# Reshaping a minibinder for a sigma-54 modulation protein

The target is a sigma-54 modulation protein from Nonlabens, possibly just one domain of it.

Target sequence: MIHFNYVHVPTNKKLEKFTTEKLQVLHEESKIRRIDITYKKMFDIKNRTREVAMIQVSLSNKNVFCEIESLNFKKSVSIAVDTLMNELVEEHNLLSA

The site spans a strand and a neighbouring helix. The target's strand carries Glu67, Ile68 and Glu69, with Arg50 nearby, while its helix runs from Lys75 and Ile79 to an acidic patch of Glu87, Glu90 and Glu91.

The starting binder has 81 residues: DRELDRQLEAVVQEVDDPAERARRRALIRRHRRQIRRAYRRLKRALGAAEVVVGYRDNGSVALIFLDENGDILVTRSFRDN

In silico complex, binder last:
């Protein structure tokens, strides 16, 4: 189950579709119960917009979290999903040693 | 990684309050593996010229990845809920 949250950002179904498609890679790697995505807009010191993706993956016994800020939400989501994938794979590999 | 460790310690040492120092050390300790992994992997993947460690008002440690001009490419933050 994927839940989307927006902080100071209007809802965006196209972005949700992109995020959902990126998250498909995680579906095959672990016993995921819930994924929470928050899209948040910030401004840097030069008053340029920064777009934050916060992704929390809830497993049966723990949570894995990644927060990435960049120039656009798609980049932030892509880096966050890749980071979470690597962390989930790393835990699996430790068990299979 | 020596530069990472130096900057993480600087984040702790920039405050004088012992309770705040303890909170920052605990946060860094809890996320140490993830911070080290992000430092190495993202720096290489982004081609970042420099990585700066900061502490945000929301109680998070941030790795800020900069290009050769000093512009921010990506920021990765670590916090407790």
């Amino acid at each position: 189950m994927i839940h989307f949250n927006y902080v100071h950002v209007p809802t965006n179904k196209k972005l949700e579709k992109f995020t959902t498609e990126k998250l498909q890679v995680l579906h095959e790697e672990s016993k995921i119960r819930r994924i929470d995505i928050t899209y948040k807009k910030m401004f840097d010191i030069k008053n340029r917009t920064r777009e934050v993706a916060m992704i929390q993956v809830s497993l049966s016994n723990k949570n894995v979290f990644c927060e990435i800020e960049s120039l656009n939400f798609k980049k932030s989501v892509s880096i966050a999903v890749d980071t979470l994938m690597n962390e989930l794979v790393e835990e699996h590999n430790l068990l299979s040693a | 990684d020596r530069e990472l460790d130096r900057q993480l310690e600087a984040v702790v040492q920039e405050v004088d309050d012992p309770a705040e120092r303890a909170r920052r050390r605990a946060l860094i300790r809890r996320h140490r593996r993830q911070i080290r992994r992000a430092y190495r992997r993202l720096k290489r993947a982004l081609g970042a010229a420099e990585v700066v460690v900061g502490y945000r008002d929301n109680g998070s440690v941030a790795l800020i990845f900069l290009d050769e001009n000093g512009d921010i490419l990506v920021t990765r933050s670590f916090r407790d809920n």

Its third strand pairs with the target's strand, and its second helix faces the target's helix. Each round makes swaps in the baseline, the best binder so far. Every structure here, and every gain, loss or tie, is a computational estimate rather than a measurement.

## Round 1: Val74 to Thr

Should the binder carry Val74 to Thr, its predicted affinity falls sharply. Valine, on the third strand, lightly brushes target residues including Ile68 and Ile79; with threonine, no reliable complex emerges. The two are similar in shape, so the likely trouble is a hydroxyl in greasy surroundings.

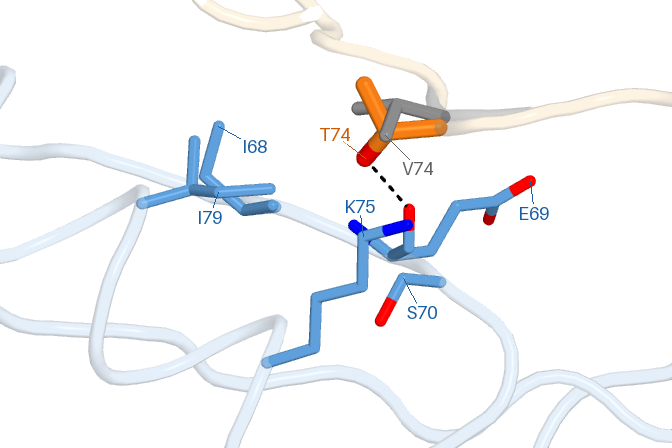
Val74 to Thr, with the old side chain gray, the new one orange, and target residues including Ile68 and Ile79 blue. These views use one predicted model apiece and draw its polar contacts as dashes; only those that persist from model to model count as bonds in the text.

## Round 2: Gln34 to Lys

The computed verdict on Gln34 to Lys is a tie. On the second helix, lysine keeps glutamine's contact with target Glu87 and adds a salt bridge, while binder Arg41 loses touch with target Asn86. Exposed salt bridges often earn little, since water competes for both charges.

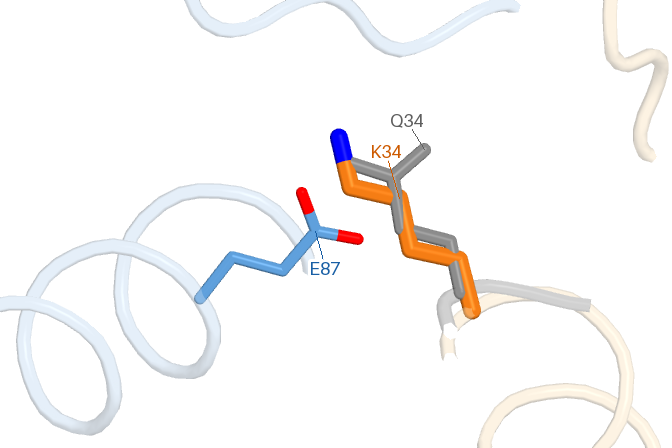
Gln34 to Lys beside target Glu87.

## Round 3: Arg37 to Tyr

Arg37 to Tyr is a predicted loss for binding. Arginine reaches from the second helix to rest against target Glu90, whereas the tyrosine variant cannot be placed with confidence. A stiff, bulky ring may fit this polar patch poorly.

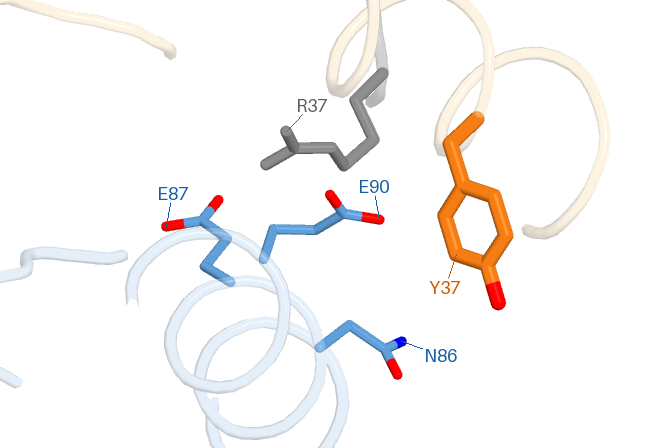
Arg37 to Tyr near target Asn86, Glu87 and Glu90.

## Round 4: Leu73 to Val

Under Leu73 to Val, modelled affinity hardly moves. Both side chains only graze target Ser70 and Lys75, so this third-strand position seems to have little packing to lose.

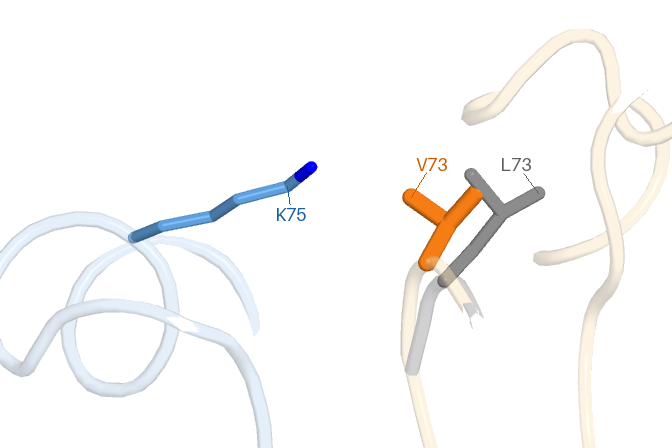
Leu73 to Val near target Lys75.

## Round 5: Leu46 to Ser

Leu46 to Ser pushes predicted binding downward. Leucine, on the second helix, just reaches target Ile79, and serine makes no lasting contact. That light hydrophobic touch may matter, or leucine may support the binder's own fold.

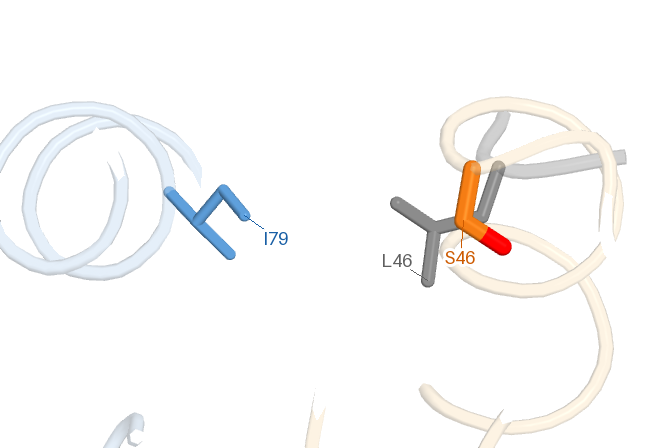
Leu46 to Ser near target Ile79.

## Round 6: Ile72 to Tyr

With Ile72 to Tyr, the binder is expected to bind more avidly. Isoleucine, in the loop before the third strand, leans only on target Arg50. Tyrosine lies against the target's Arg50, Ser70 and Leu71, and hydrogen bonds to its Arg50 and the backbone of its Glu69. A broad ring with a polar tip plausibly suits a surface offering both packing and hydrogen bonds. Tyr72 joins the baseline.

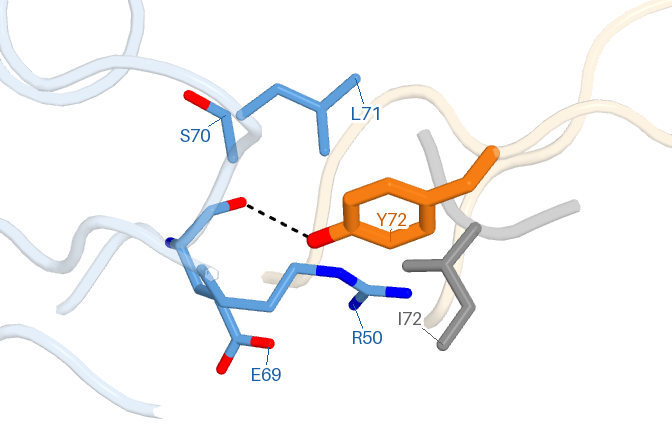
Ile72 to Tyr among target Arg50, Glu69, Ser70 and Leu71.

## Round 7: Gln34 to Tyr, Leu46 to Phe, Tyr72 to Asp, Leu73 to Met

Should the binder carry Gln34 to Tyr, Leu46 to Phe, Tyr72 to Asp and Leu73 to Met, predicted affinity drops steeply. Tyr34 gains a hydrogen bond to target Glu91, Phe46 settles against target Lys75 and Ile79, and Met73 stays peripheral. Asp72, however, gives up tyrosine's contacts and sits near the like charge of target Asp44. That is a plausible culprit, though the swaps cannot be separated.

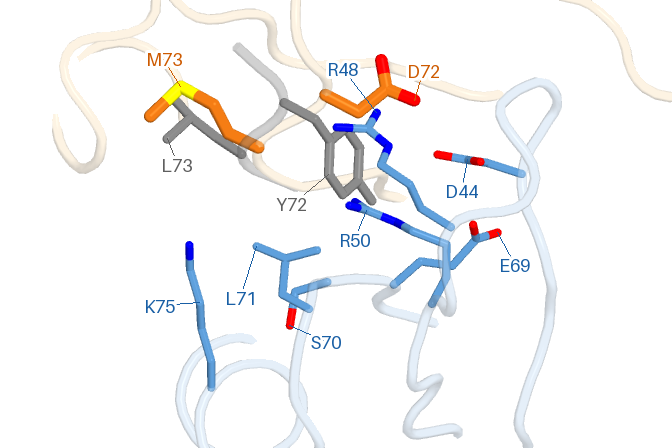
Tyr72 to Asp and Leu73 to Met near target Asp44, Arg50 and Lys75.

## Round 8: Asp71 to Glu

Asp71 to Glu comes out as inconsequential for predicted binding. This loop position keeps its charge, and neither side chain holds a contact with the target.

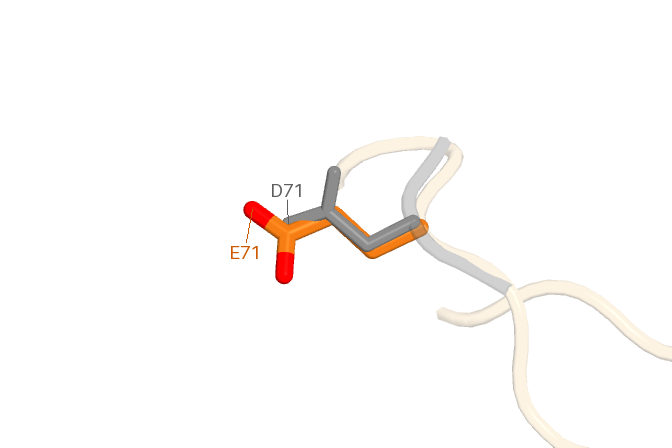
Asp71 to Glu, with no target residue close enough to draw.

## Round 9: Arg33 to Lys

Arg33 to Lys is binding-neutral in the prediction. Arginine, on the second helix, forms a salt bridge with target Glu90, while lysine merely skims target Leu94. The bridge appears dispensable.

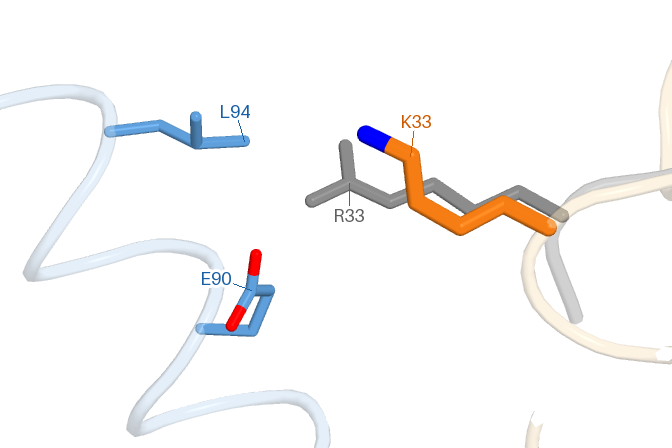
Arg33 to Lys near target Glu90 and Leu94.

## Round 10: Arg76 to Gln

Under Arg76 to Gln, computed affinity moves upward. On the third strand, arginine touches target Cys66 and Ile68 and forms a salt bridge with target Glu87. Glutamine keeps only the Ile68 contact, while binder Leu42 now meets target Ile79 and binder Arg33 rests against target Glu90. Perhaps a shorter, uncharged side chain lets the helices settle together. Gln76 is carried forward.

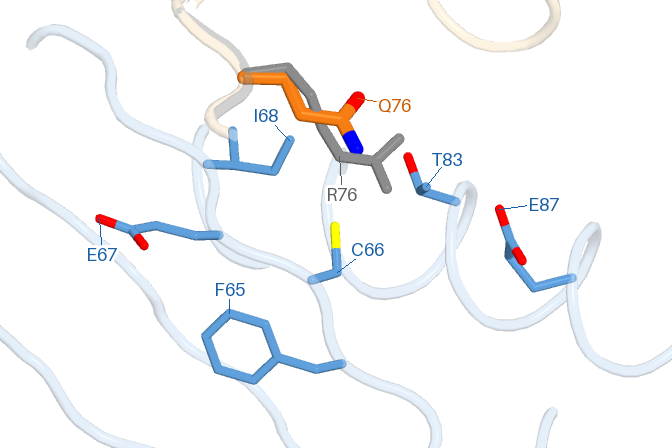
Arg76 to Gln near target Cys66, Ile68 and Glu87.

## Round 11: Gln34 to His

Basically, Gln34 to His leaves predicted binding where it is. Histidine turns a faint contact with target Glu87 into a hydrogen bond, but binder Arg33 lets go of target Glu90. One polar contact seems to replace another.

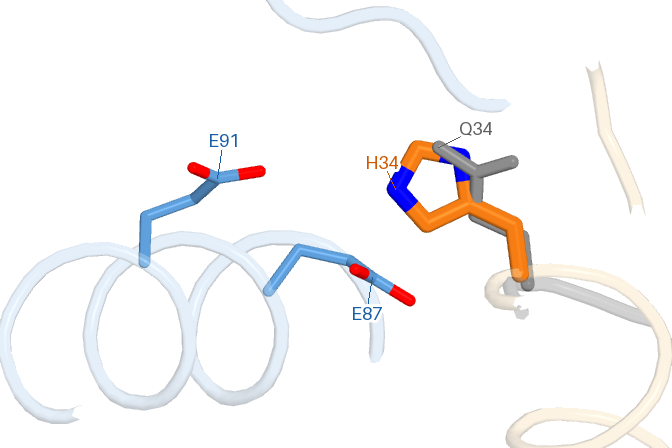
Gln34 to His beside target Glu87 and Glu91.

## Round 12: Leu46 to Tyr

With Leu46 to Tyr, the binder is predicted to bind less avidly. Tyrosine presses on target Ile79 more fully than leucine does, yet binder Leu42 loses that same partner. Since serine also fares worse, the position seems to prefer a medium-sized, nonpolar side chain.

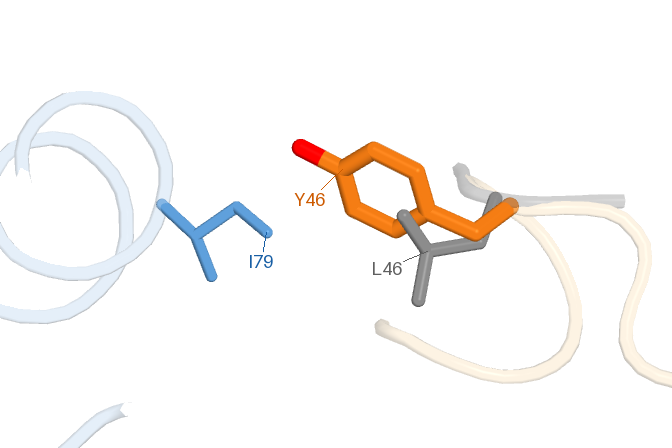
Leu46 to Tyr against target Ile79.

## Round 13: Arg37 to Met

Should the binder carry Arg37 to Met, its modelled affinity holds steady. In this baseline, arginine forms salt bridges with target Glu87 and Glu90 and a hydrogen bond to the backbone of target Asn86. Methionine only brushes the area, and binder Arg33 switches from target Glu90 to Glu87. Charge looks optional here, which suggests tyrosine's problem is shape.

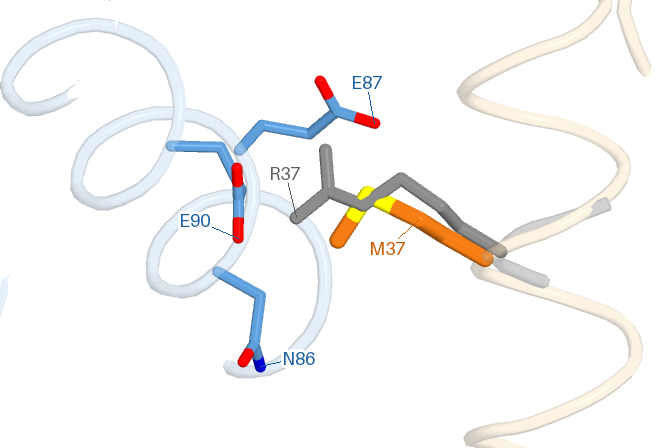
Arg37 to Met near target Asn86, Glu87 and Glu90.

## Round 14: Arg33 to Ser, Thr75 to His, Gln76 to Trp, Arg79 to Lys

The computed verdict on Arg33 to Ser, Thr75 to His, Gln76 to Trp and Arg79 to Lys is strongly detrimental. No dependable arrangement is found. In the baseline, binder Thr75 pairs backbones with target Glu69, Gln76 meets target Ile68, and Arg33 and Arg79 form salt bridges with target Glu90 and Glu67, respectively. Adjacent rings might crowd the paired strands, but no single swap can be blamed.

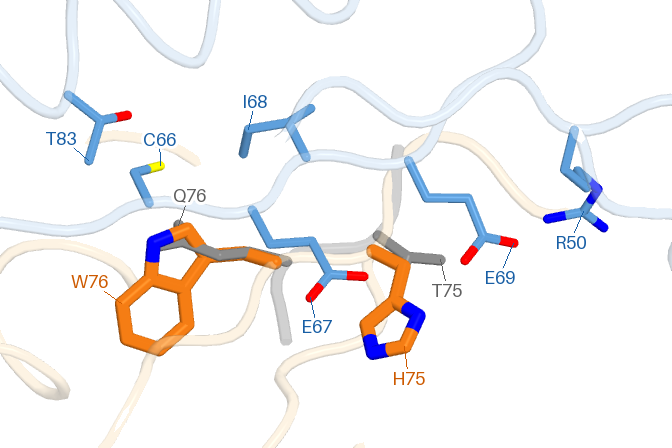
Thr75 to His and Gln76 to Trp near target Glu67, Ile68 and Glu69.

## Round 15: Arg33 to Tyr

Arg33 to Tyr is predicted to be neutral for binding. The salt bridge to target Glu90 goes, and tyrosine finds no regular partner. As with lysine, losing that bridge seems to cost little.

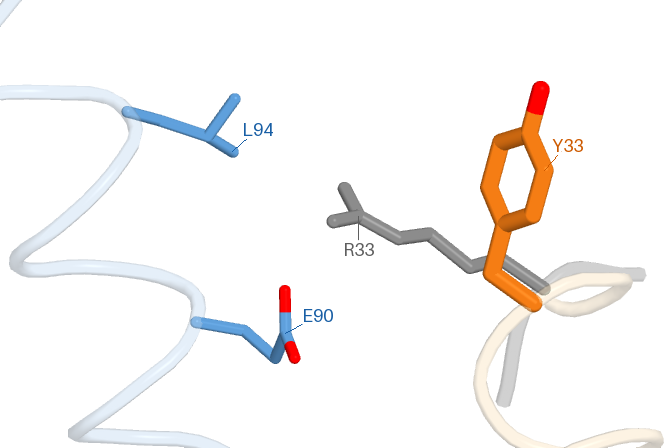
Arg33 to Tyr near target Glu90 and Leu94.

## Round 16: Arg56 to Lys, Val74 to Leu, Thr75 to His, Gln76 to Leu

Under Arg56 to Lys, Val74 to Leu, Thr75 to His and Gln76 to Leu, expected affinity moves downward. The binder docks differently, with His75 pairing to the backbone of target Glu67 instead of Glu69. Leu74 trades target Ile79 for Cys66, Leu76 trades target Ile68 for Glu87, and Lys56, on the first strand, lacks arginine's salt bridge to target Glu69. The strand pairing seems to have slipped, though which swap drives this is unclear.

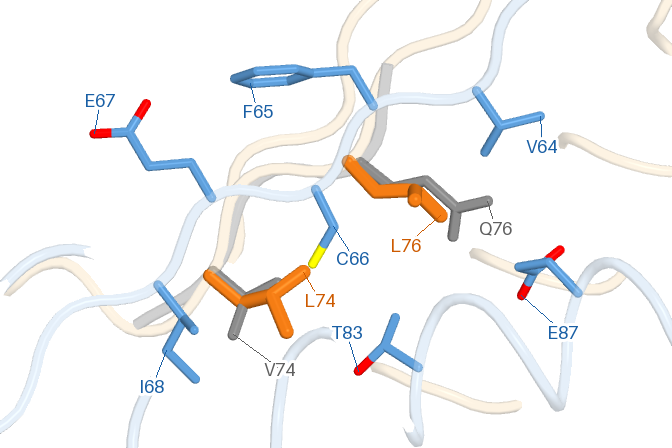
Val74 to Leu and Gln76 to Leu near target Cys66, Ile68 and Glu87, with the old binder laid onto the new pose.

## Round 17: Gln34 to Lys

On the current baseline, Gln34 to Lys pushes predicted binding neither way. Lysine sits closer against target Glu87 than glutamine does, but binder Arg33 loses target Glu90, much as it does with histidine here.

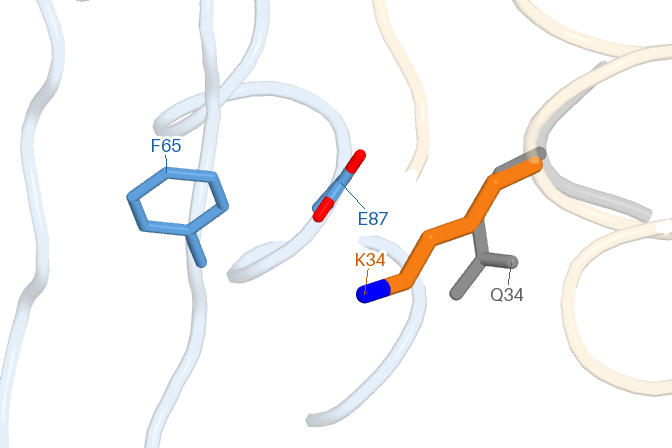
Gln34 to Lys near target Phe65 and Glu87.

## Round 18: Arg33 to Lys, Arg37 to Tyr, Tyr72 to Arg, Thr75 to His

With Arg33 to Lys, Arg37 to Tyr, Tyr72 to Arg and Thr75 to His, the binder is expected to bind far less avidly. No trustworthy complex forms, so the new contacts are unknown. Tyr37 already hurts alone on the starting binder, Arg72 would replace a well-seated ring with a like charge beside target Arg50, and His75 alters the paired strand. Any of these could contribute.

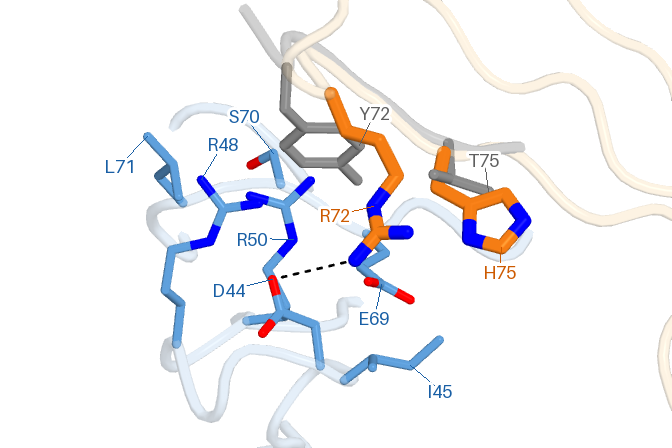
Tyr72 to Arg and Thr75 to His near target Arg50, Glu69 and Ser70.

## Round 19: Gln13 to Glu, Arg37 to Asn, Ala38 to Gly, Asp71 to Glu

Should the binder carry Gln13 to Glu, Arg37 to Asn, Ala38 to Gly and Asp71 to Glu, its predicted affinity rises. Asn37 replaces arginine's salt bridges with a hydrogen bond to target Glu90, and binder Arg33 picks up a bridge to target Glu87. Binder positions 13 (first helix), 38 (second helix) and 71 make no stable target contact before or after. The contacts do not clearly explain the gain, so credit goes to the set, and all four swaps are kept.

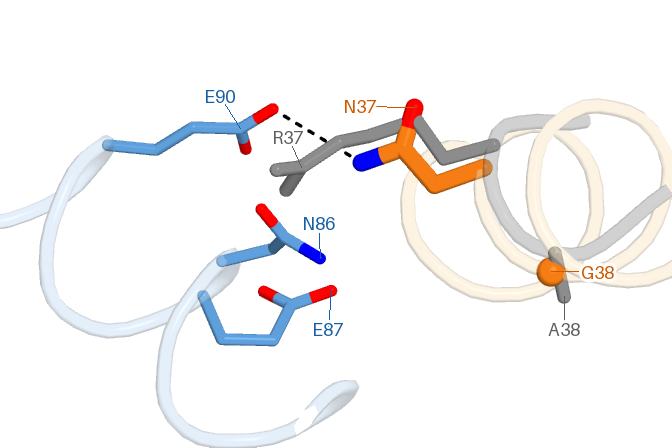
Arg37 to Asn and Ala38 to Gly near target Asn86, Glu87 and Glu90.

## The final design

The best design combines Ile72 to Tyr, Arg76 to Gln and the four swaps of round 19. It is predicted to bind far better than the starting binder, with a confidently modelled interface.

Final sequence: DRELDRQLEAVVEEVDDPAERARRRALIRRHRRQIRNGYRRLKRALGAAEVVVGYRDNGSVALIFLDENGEYLVTQSFRDN

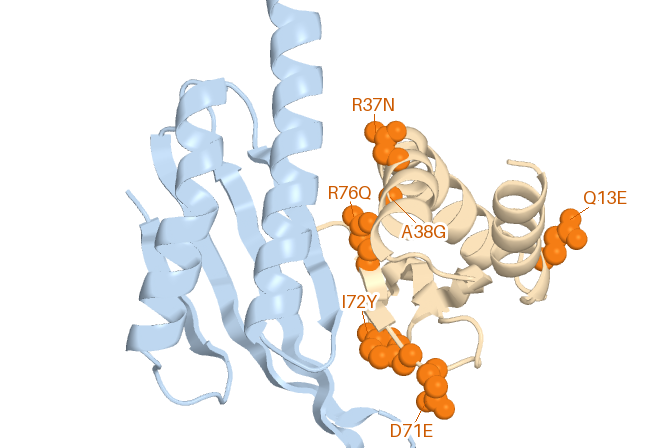
The final complex, with the target pale blue, the binder pale orange, and side chains that differ from the start as orange spheres.

## What this target wants

The predictions favor a binder anchored by strand pairing: binder Thr75 and Ser77 hydrogen bond through their backbones to target Glu69 and Glu67, backed by salt bridges from binder Arg56 and Arg79. Beside that strand, they favor tyrosine at binder position 72, where it can both pack and hydrogen bond around target Arg50, and glutamine over arginine at 76, against target Ile68.

Around target Ile79, they favor modest hydrophobic side chains: the binder's Val74, Leu42 and Leu46. The target's acidic patch is more forgiving. Binder Arg33 and Asn37 serve it in the final design, with Arg41 against target Asn86, but extra polar contacts from position 34 bring no predicted gain.

The swaps to avoid are threonine at binder position 74, serine or tyrosine at 46, and tyrosine at 37. Charged residues at 72, histidine at 75, and tryptophan or leucine at 76 are also suspect, though each appears only in combinations predicted to weaken binding.